The target is a polyketide biosynthesis acyl carrier protein from Actinomycetes.

Target sequence: MNQVEQAVRAAIVEILPDLPAAEITRDKSLRDLGADSVDRVEIISLLLHRLERAEPISNFAHIPDIGALIEHLSRGNS

Starting nanobody binder (both chains are numbered sequentially): QVQLQESGGGLVQAGGSLRLSCAASGSISSIKVAGWYRQAPGKQREFVAISTPRIIYYAGSVKGRFTISRDNAKNTVYLQMNSLEPEDTAVYYCNVLDGEQFYWGQGTQVTVSA

A model of the two together, with the target as the first chain:
Amino acid sequence: MNQVEQAVRAAIVEILPDLPAAEITRDKSLRDLGADSVDRVEIISLLLHRLERAEPISNFAHIPDIGALIEHLSRGNS
Amino acid sequence: QVQLQESGGGLVQAGGSLRLSCAASGSISSIKVAGWYRQAPGKQREFVAISTPRIIYYAGSVKGRFTISRDNAKNTVYLQMNSLEPEDTAVYYCNVLDGEQFYWGQGTQVTVSA
């Protein structure tokens, strides 16, 4: 599991602490995991802060699932 | 529909302060998530600050100098900008989350002279 994927999983569990880790699969969206719109912004904000990114949160509005989220953040990780 | 109007921009000398306001109107119940971004000529829009119920973060370049706050009774978001530098010169945009949709203001110009 790479650094970006580990950060994504950690941020999800931090904002949604009752969520079993086994439920976090790449084909699910944050909404599928029970994150409301505020939760999703908080998860993304934690990720951008921890991965030292400056891009707007609105860039993430059309990302369909956790797999795509990991891929997006992995491209910005150079 | 939510409409956002920024105000408070202008020309200020380096070391000075400005307070930006972002008033939300329309069909909005309360502001839980709000942010400030800025765009200098020829550059991409960049993050400045965000406020949510659990977290407040700032871009490293403004941390300690800028403060985001909210007044939900007035549906207004603020950015207090202190110790301004010429590099802070940009159009400043607020955004607000309402439901599933981010709304953006039209922007307010901040110009910091040496």

All structures and binding effects described here are computational predictions, not measurements.

Step 1 is R54V. In the starting design, our initial reference, CDR2 residue Arg54 forms salt bridges with target Asp39 and Glu42, and also meets Glu42 through packing and a backbone hydrogen bond. The variant is predicted to bind worse, so the reference stays. No reliable docked arrangement emerges. Valine is short and uncharged, which probably leaves this acidic patch without a suitable partner.

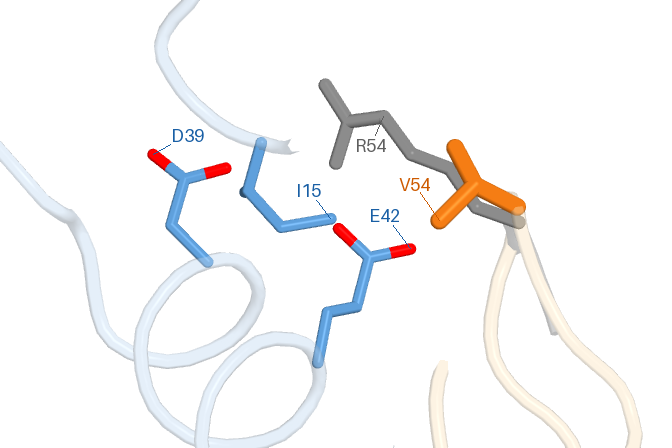
R54V beside target Ile15, Asp39 and Glu42, with the old side chain gray, the new one orange and target residues blue. The close-ups each come from a single predicted structure, whose polar contacts are dashed; only those that persist from model to model count as bonds in the text.

Step 2 is T52S, at a CDR2 threonine that hydrogen-bonds to and rests against target Glu42. Compared with the reference, the predicted outcome is a wash, and threonine is retained. Ser52 keeps both interactions, suggesting that a small hydroxyl-bearing side chain is enough. Binder Tyr37 loses its hydrogen bond to target Ile57, and binder Phe47 its contacts with target Ala54, at no evident cost.

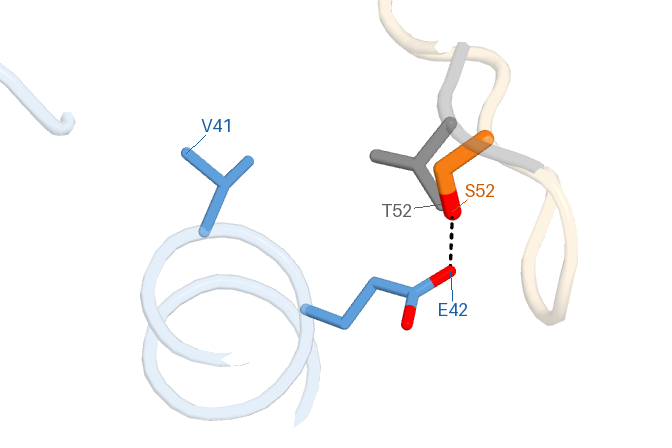
T52S with target Val41 and Glu42.

Step 3 is V33I + E100Y. Val33 in CDR1 lies against target Val38 and Val41, while Glu100 in CDR3 forms salt bridges with target Arg31 and Arg40. The variant shows poorer predicted binding and is dropped. Its placement on the target is uncertain. Extra bulk beside the valines or an aromatic ring near the arginines could be responsible, but the two cannot be separated.

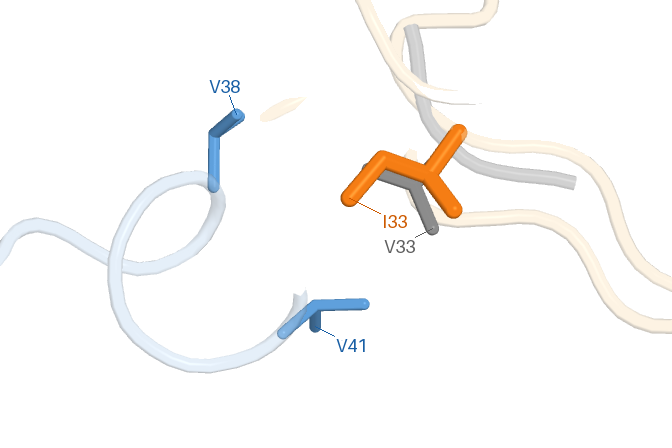
V33I with target Val38 and Val41.

Step 4 is P53A + L97I. Pro53 in CDR2 touches target Val38, and Leu97 in CDR3 touches target Ser37. Modelled binding probably deteriorates, and the pair is set aside. Ala53 only grazes target Glu42, while Ile97 shifts to target Val41, which binder Phe102 no longer reaches. Both original contacts are gone, so either replacement may have loosened the fit.

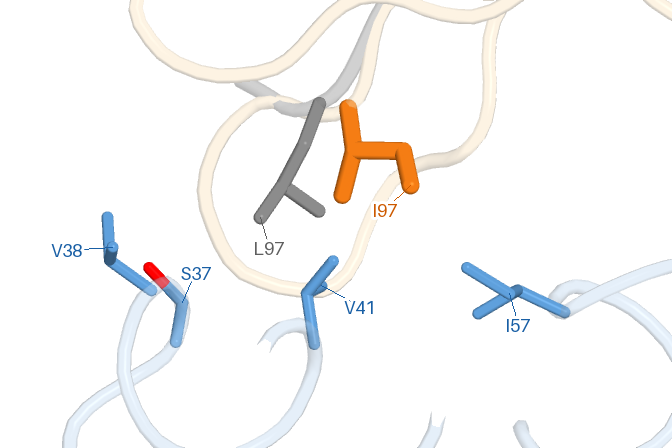
L97I with target Ser37, Val38, Val41 and Ile57.

Step 5 is R54F + G99Y, replacing the arginine paired with target Asp39 and Glu42 and a CDR3 glycine whose backbone hydrogen-bonds to target Ser37. The prediction marks this as probably a much worse binder, and the reference holds. The model cannot dock it with confidence. Phenylalanine cannot form salt bridges, and tyrosine restricts a backbone that glycine leaves flexible, so both are plausible causes.

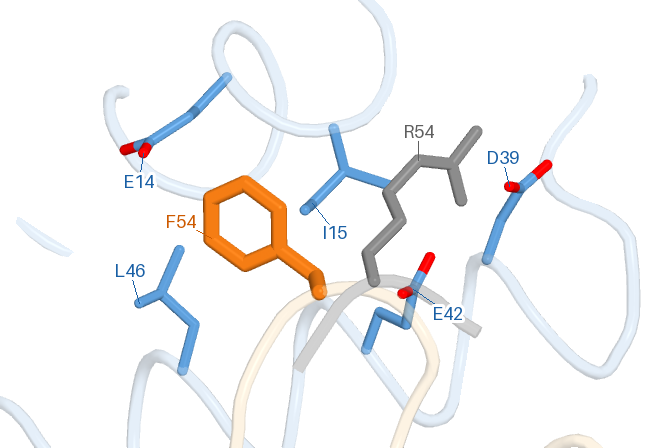
R54F with target Glu14, Ile15, Asp39, Glu42 and Leu46.

Step 6 is P53K + E100L, changing the proline against target Val38 and the glutamate paired with target Arg31 and Arg40. The binder bearing both is predicted to fall far short of the reference and is discarded. No dependable complex is obtained. A long, charged lysine may suit a valine surface poorly, and leucine offers no polar group, though neither effect is isolated.

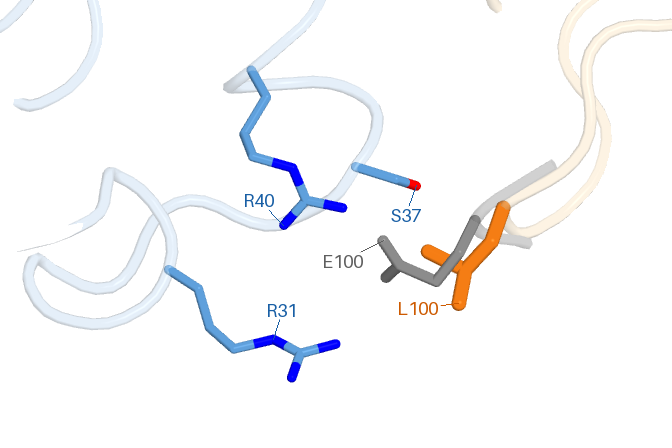
E100L with target Arg31, Ser37 and Arg40.

Step 7 is I55F + F102L. Ile55 in CDR2 leans on target Glu42, and Phe102 in CDR3 covers target Val41, Ile57 and Ser58. This variant is predicted to bind better and becomes the reference. Phe55 extends across target Glu42 and Ser45, while Leu102 keeps Ile57 and Ser58. Binder Leu97 also gains target Val38, although binder Tyr37 loses its hydrogen bond to target Ile57. The broad ring may cover the helix more fully, but the credit belongs to the pair.

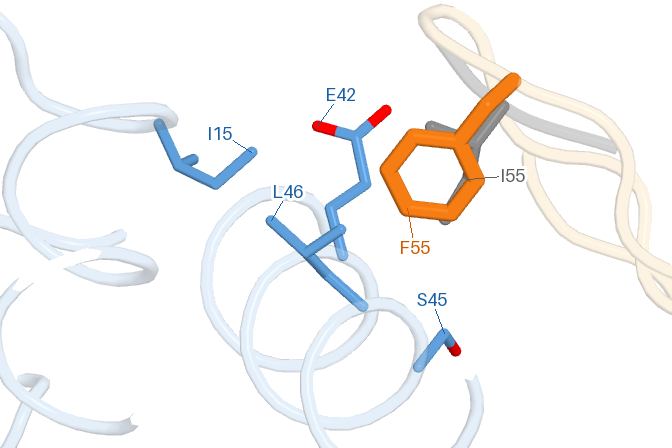
I55F with target Ile15, Glu42, Ser45 and Leu46.

Step 8 is L102P, at the leucine now lying against target Ile57 and Ser58. Relative to the reference, the computed outcome is a large loss, so leucine stays. Pro102 makes no lasting contact. Binder Phe47 leaves target Ala54, and binder Phe55 trades target Ser45 for Ile15, while binder Glu100 gains packing on target Ser37. Proline probably lacks the reach of leucine or phenylalanine and, having no backbone NH, may also distort the end of CDR3.

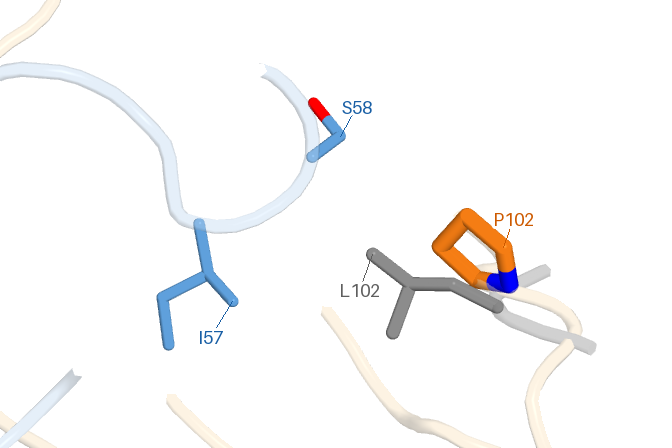
L102P with target Ile57 and Ser58.

Step 9 is F55Q, replacing the ring that spans target Glu42 and Ser45. The variant shows weaker predicted binding and is not kept. Gln55 finds no stable partner, and a new contact between binder Glu46 and target Ala54 does not compensate. This single replacement suggests that a broad nonpolar face suits the site better than a flexible amide.

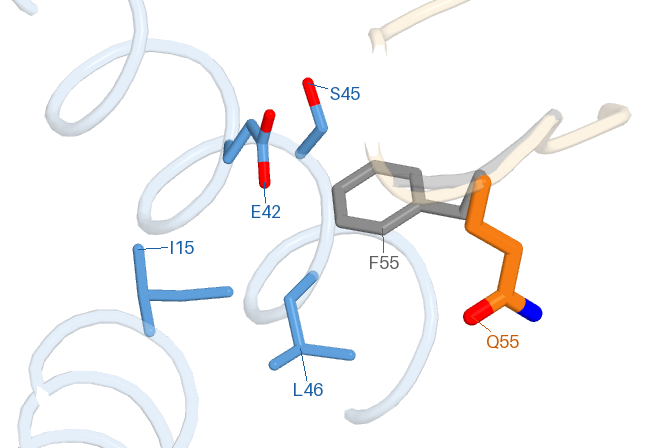
F55Q with target Ile15, Glu42, Ser45 and Leu46.

Step 10 is F55L + L97T. Phe55 covers target Glu42 and Ser45, and Leu97 touches target Ser37 and Val38. Predicted binding probably deteriorates sharply, leaving the reference unchanged. The variant has no trustworthy binding geometry. Both side chains shrink, so reduced nonpolar coverage in either loop is a reasonable explanation.

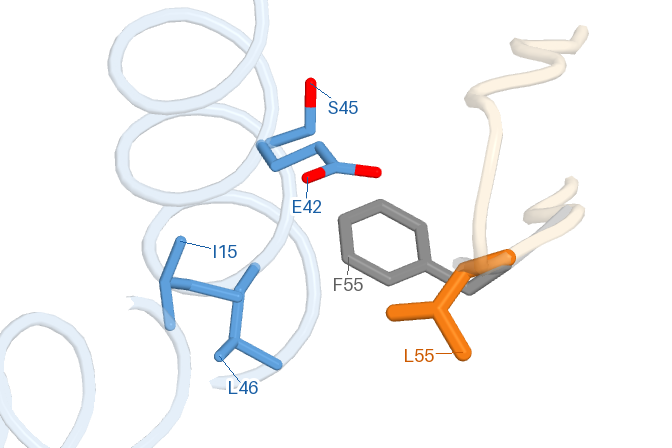
F55L, laid onto the earlier design's pose, with target Ile15, Glu42, Ser45 and Leu46.

Step 11 is F55T + L97P, altering the same contacts with target Glu42 and Ser45 and with target Ser37 and Val38. The model points to a probably much weaker binder, which is rejected. Again the docking is unresolved. Threonine offers far less surface than the ring, and proline may both lose reach and bend CDR3.

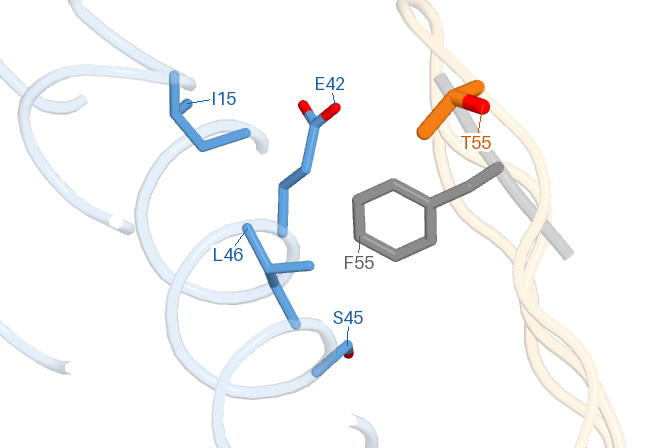
F55T with target Ile15, Glu42, Ser45 and Leu46.

Step 12 is V33I + R54I. Val33 sits against target Val38 and Val41. In the current reference, Arg54 touches target Ile15 and hydrogen-bonds to its backbone, while keeping its salt bridge and backbone hydrogen bond with target Glu42. The binder bearing this pair is predicted to underperform the reference, which stands. Ile33 preserves both valine contacts and binder Lys32 gains target Val38, but Ile54 merely rests on Glu42. The lost arginine interactions are the likelier cause, consistent with step 1.

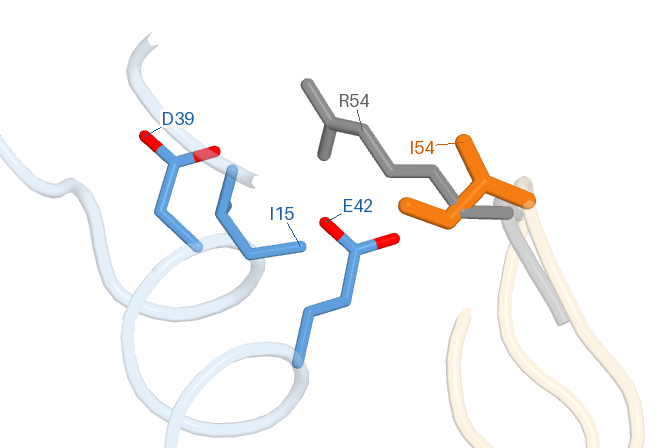
R54I with target Ile15, Asp39 and Glu42.

Step 13 is I50R + R54Y. Ile50 in CDR2 now contacts target Ser45, and Arg54 engages target Ile15 and Glu42. The variant is predicted to bind far worse and goes no further. Arg50 hydrogen-bonds to target Ser45 and touches Ile57. Tyr54 retains packing on Ile15 and Glu42 and the backbone bond to Glu42, but has no salt bridge. Binder Phe55 loses both its contacts, and binder Phe47 its hydrogen bond to target Ala54. Gains elsewhere, including a hydrogen bond from binder Tyr57 to Glu42, apparently cannot offset the missing salt bridge and disturbed packing.

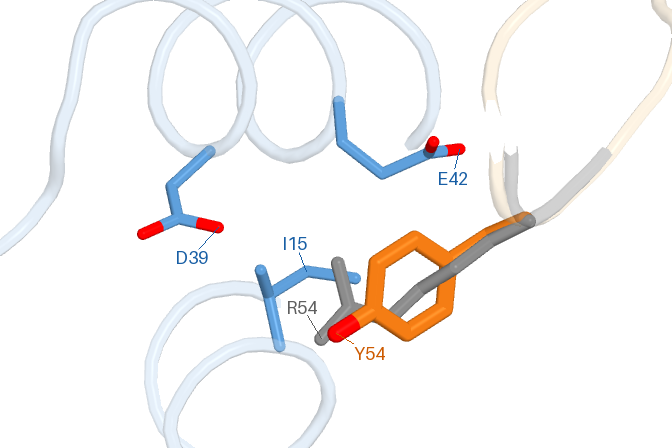
R54Y with target Ile15, Asp39 and Glu42.

Step 14 is Y57F + L97M. Tyr57 in CDR2 lies along target Ser45, Leu46 and His49, and Leu97 against target Ser37 and Val38. Against the reference, the predicted result is a wash, so neither is adopted. Phe57 keeps the same partners, and Met97 adds target Val41. Binder Ile50 gains target Ile57, while binder Phe55 swaps target Ser45 for Ile15. The tyrosine hydroxyl seems dispensable, and additional contacts do not necessarily bring a benefit.

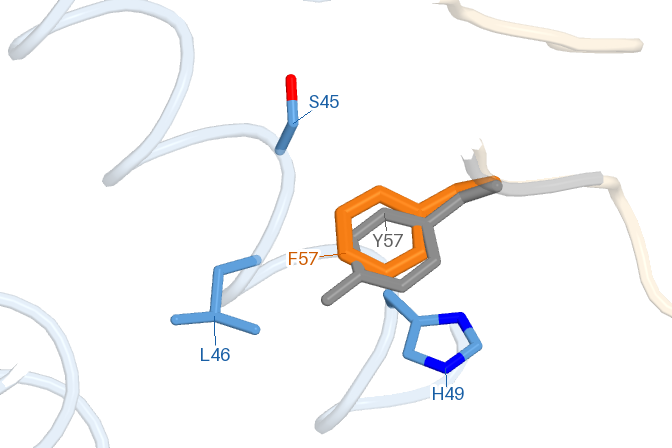
Y57F with target Ser45, Leu46 and His49.

Step 15 is Y57M, again replacing the ring along target Ser45, Leu46 and His49. The variant shows better predicted binding and becomes the reference. Met57 touches the same residues, so the contacts alone do not explain the gain. A flexible nonpolar chain may follow this helical surface more closely than a rigid ring does.

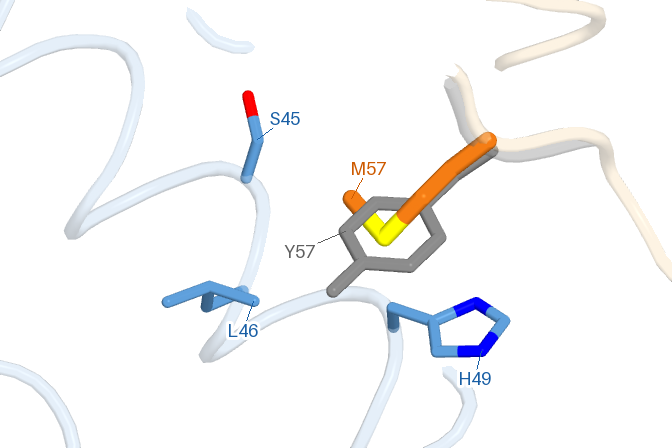
Y57M with target Ser45, Leu46 and His49.

Step 16 is T52N, at the threonine hydrogen-bonded to target Glu42. Computed binding probably worsens greatly, and threonine stays. Asn52 still touches Glu42, but its hydrogen bond goes to target Ser45 instead. Since serine preserves the Glu42 bond and is tolerated, the position appears to need a short hydroxyl-bearing side chain aimed at that glutamate.

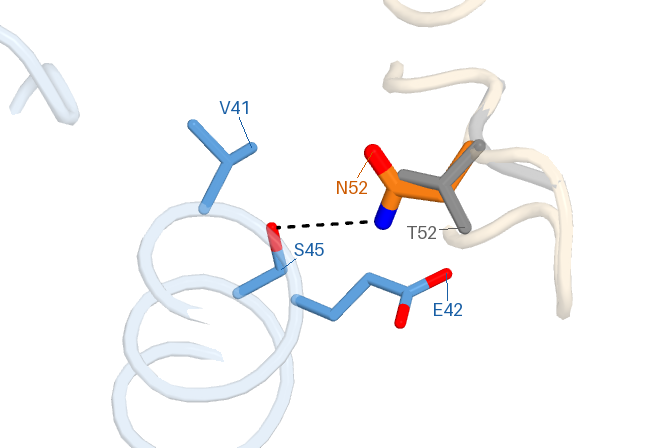
T52N with target Val41, Glu42 and Ser45.

Step 17 is N95S, at a CDR3 asparagine that only brushes target Ile57. The prediction indicates a probably neutral change, and it is not carried forward. Ser95 has no persistent target contact, and binder Met57 loses target Ser45 without apparent penalty. Asn95 seems to contribute little directly to the interface.

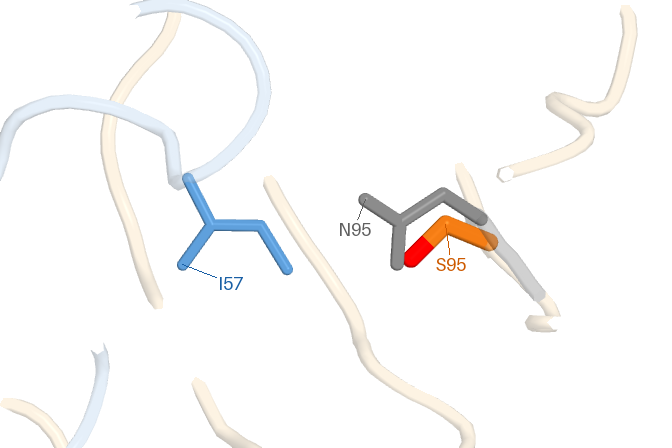
N95S with target Ile57.

Step 18 is P53G, replacing the proline against target Val38. The binder bearing it is predicted to trail the reference, so proline remains. Gly53 just skims target Glu42, binder Val33 loses target Val41, and framework Trp104 loses target Ser58. Proline likely supplies both a nonpolar contact and a rigid turn, in keeping with the losses predicted for the pairs containing alanine or lysine here.

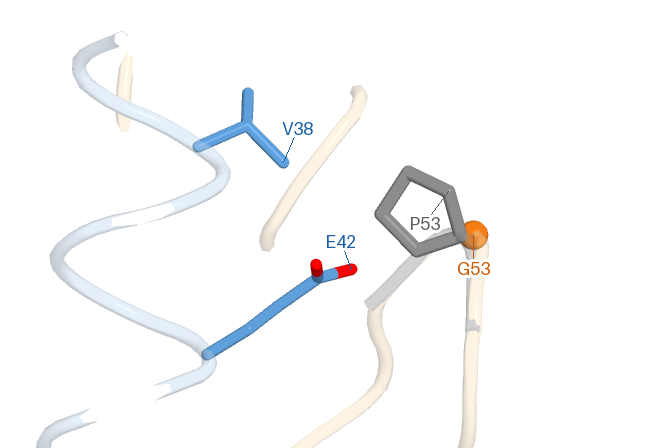
P53G with target Val38 and Glu42.

Step 19 is K32R + D98I. In the reference, neither Lys32 in CDR1 nor Asp98 in CDR3 holds a consistent target contact. The variant is predicted to bind better and becomes the reference. Arg32 settles against target Val38, while Ile98 remains out of steady contact. Binder Glu100 gives up its salt bridges to target Arg31 and Arg40 and hydrogen-bonds to target Ser37, which binder Gly99 releases. The new packing may help, as may removing a negative charge from a binder facing acidic residues, but neither replacement is tested alone.

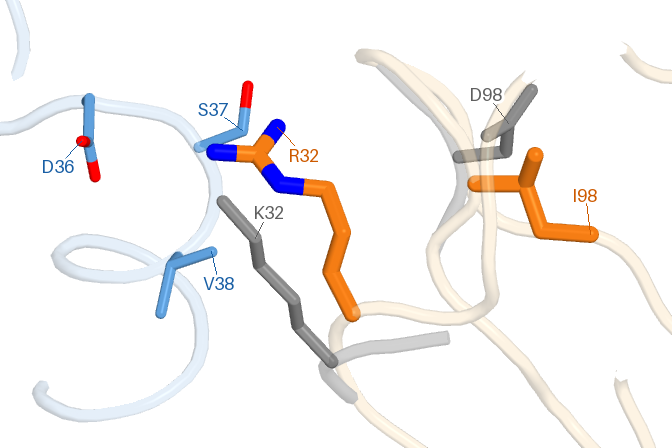
K32R + D98I with target Asp36, Ser37 and Val38.

This is the best design overall. It carries K32R + I55F + Y57M + D98I + F102L, has a confidently modelled interface, and is predicted to bind far better than the starting nanobody.

Final sequence: QVQLQESGGGLVQAGGSLRLSCAASGSISSIRVAGWYRQAPGKQREFVAISTPRFIMYAGSVKGRFTISRDNAKNTVYLQMNSLEPEDTAVYYCNVLIGEQLYWGQGTQVTVSA

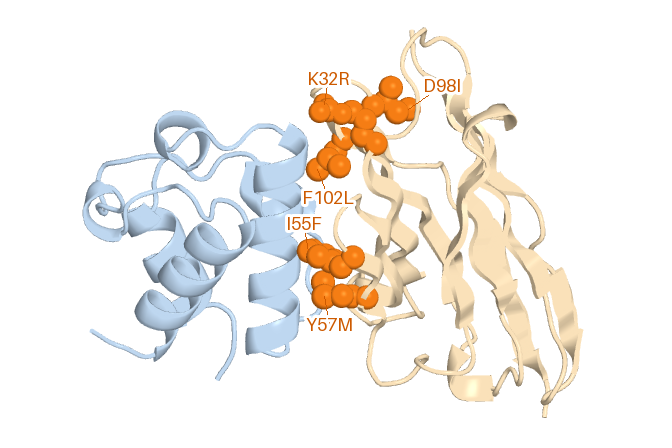
The whole final complex, with the target pale blue, the binder pale orange and side chains that differ from the start as orange spheres.

The predictions favor a binder that meets the target's acidic patch with precise polar groups and covers the neighboring helical surface with nonpolar ones. Binder Arg54 pairs with target Asp39 and Glu42 and bonds to the Ile15 backbone, and every variant lacking it fares worse. Binder position 52 suits threonine or serine directed at Glu42. Along target Glu42, Ser45, Leu46 and His49, the preferred binder residues are a broad phenylalanine at 55 and a flexible methionine at 57.

Around target Val38, the predictions favor binder Pro53, supported by Val33, Arg32 and a long nonpolar residue such as leucine at 97. Binder Leu102 covers target Ile57 and Ser58, with framework Tyr37, Arg45, Phe47 and Trp104 contacting the target stretch from Ala54 to Ser58. The salt bridges of binder Glu100 appear dispensable, although both pairs that replace it fare worse. The binder changes to avoid are uncharged residues at 54, asparagine at 52, glycine at 53, smaller or polar residues at 55, and proline at 102.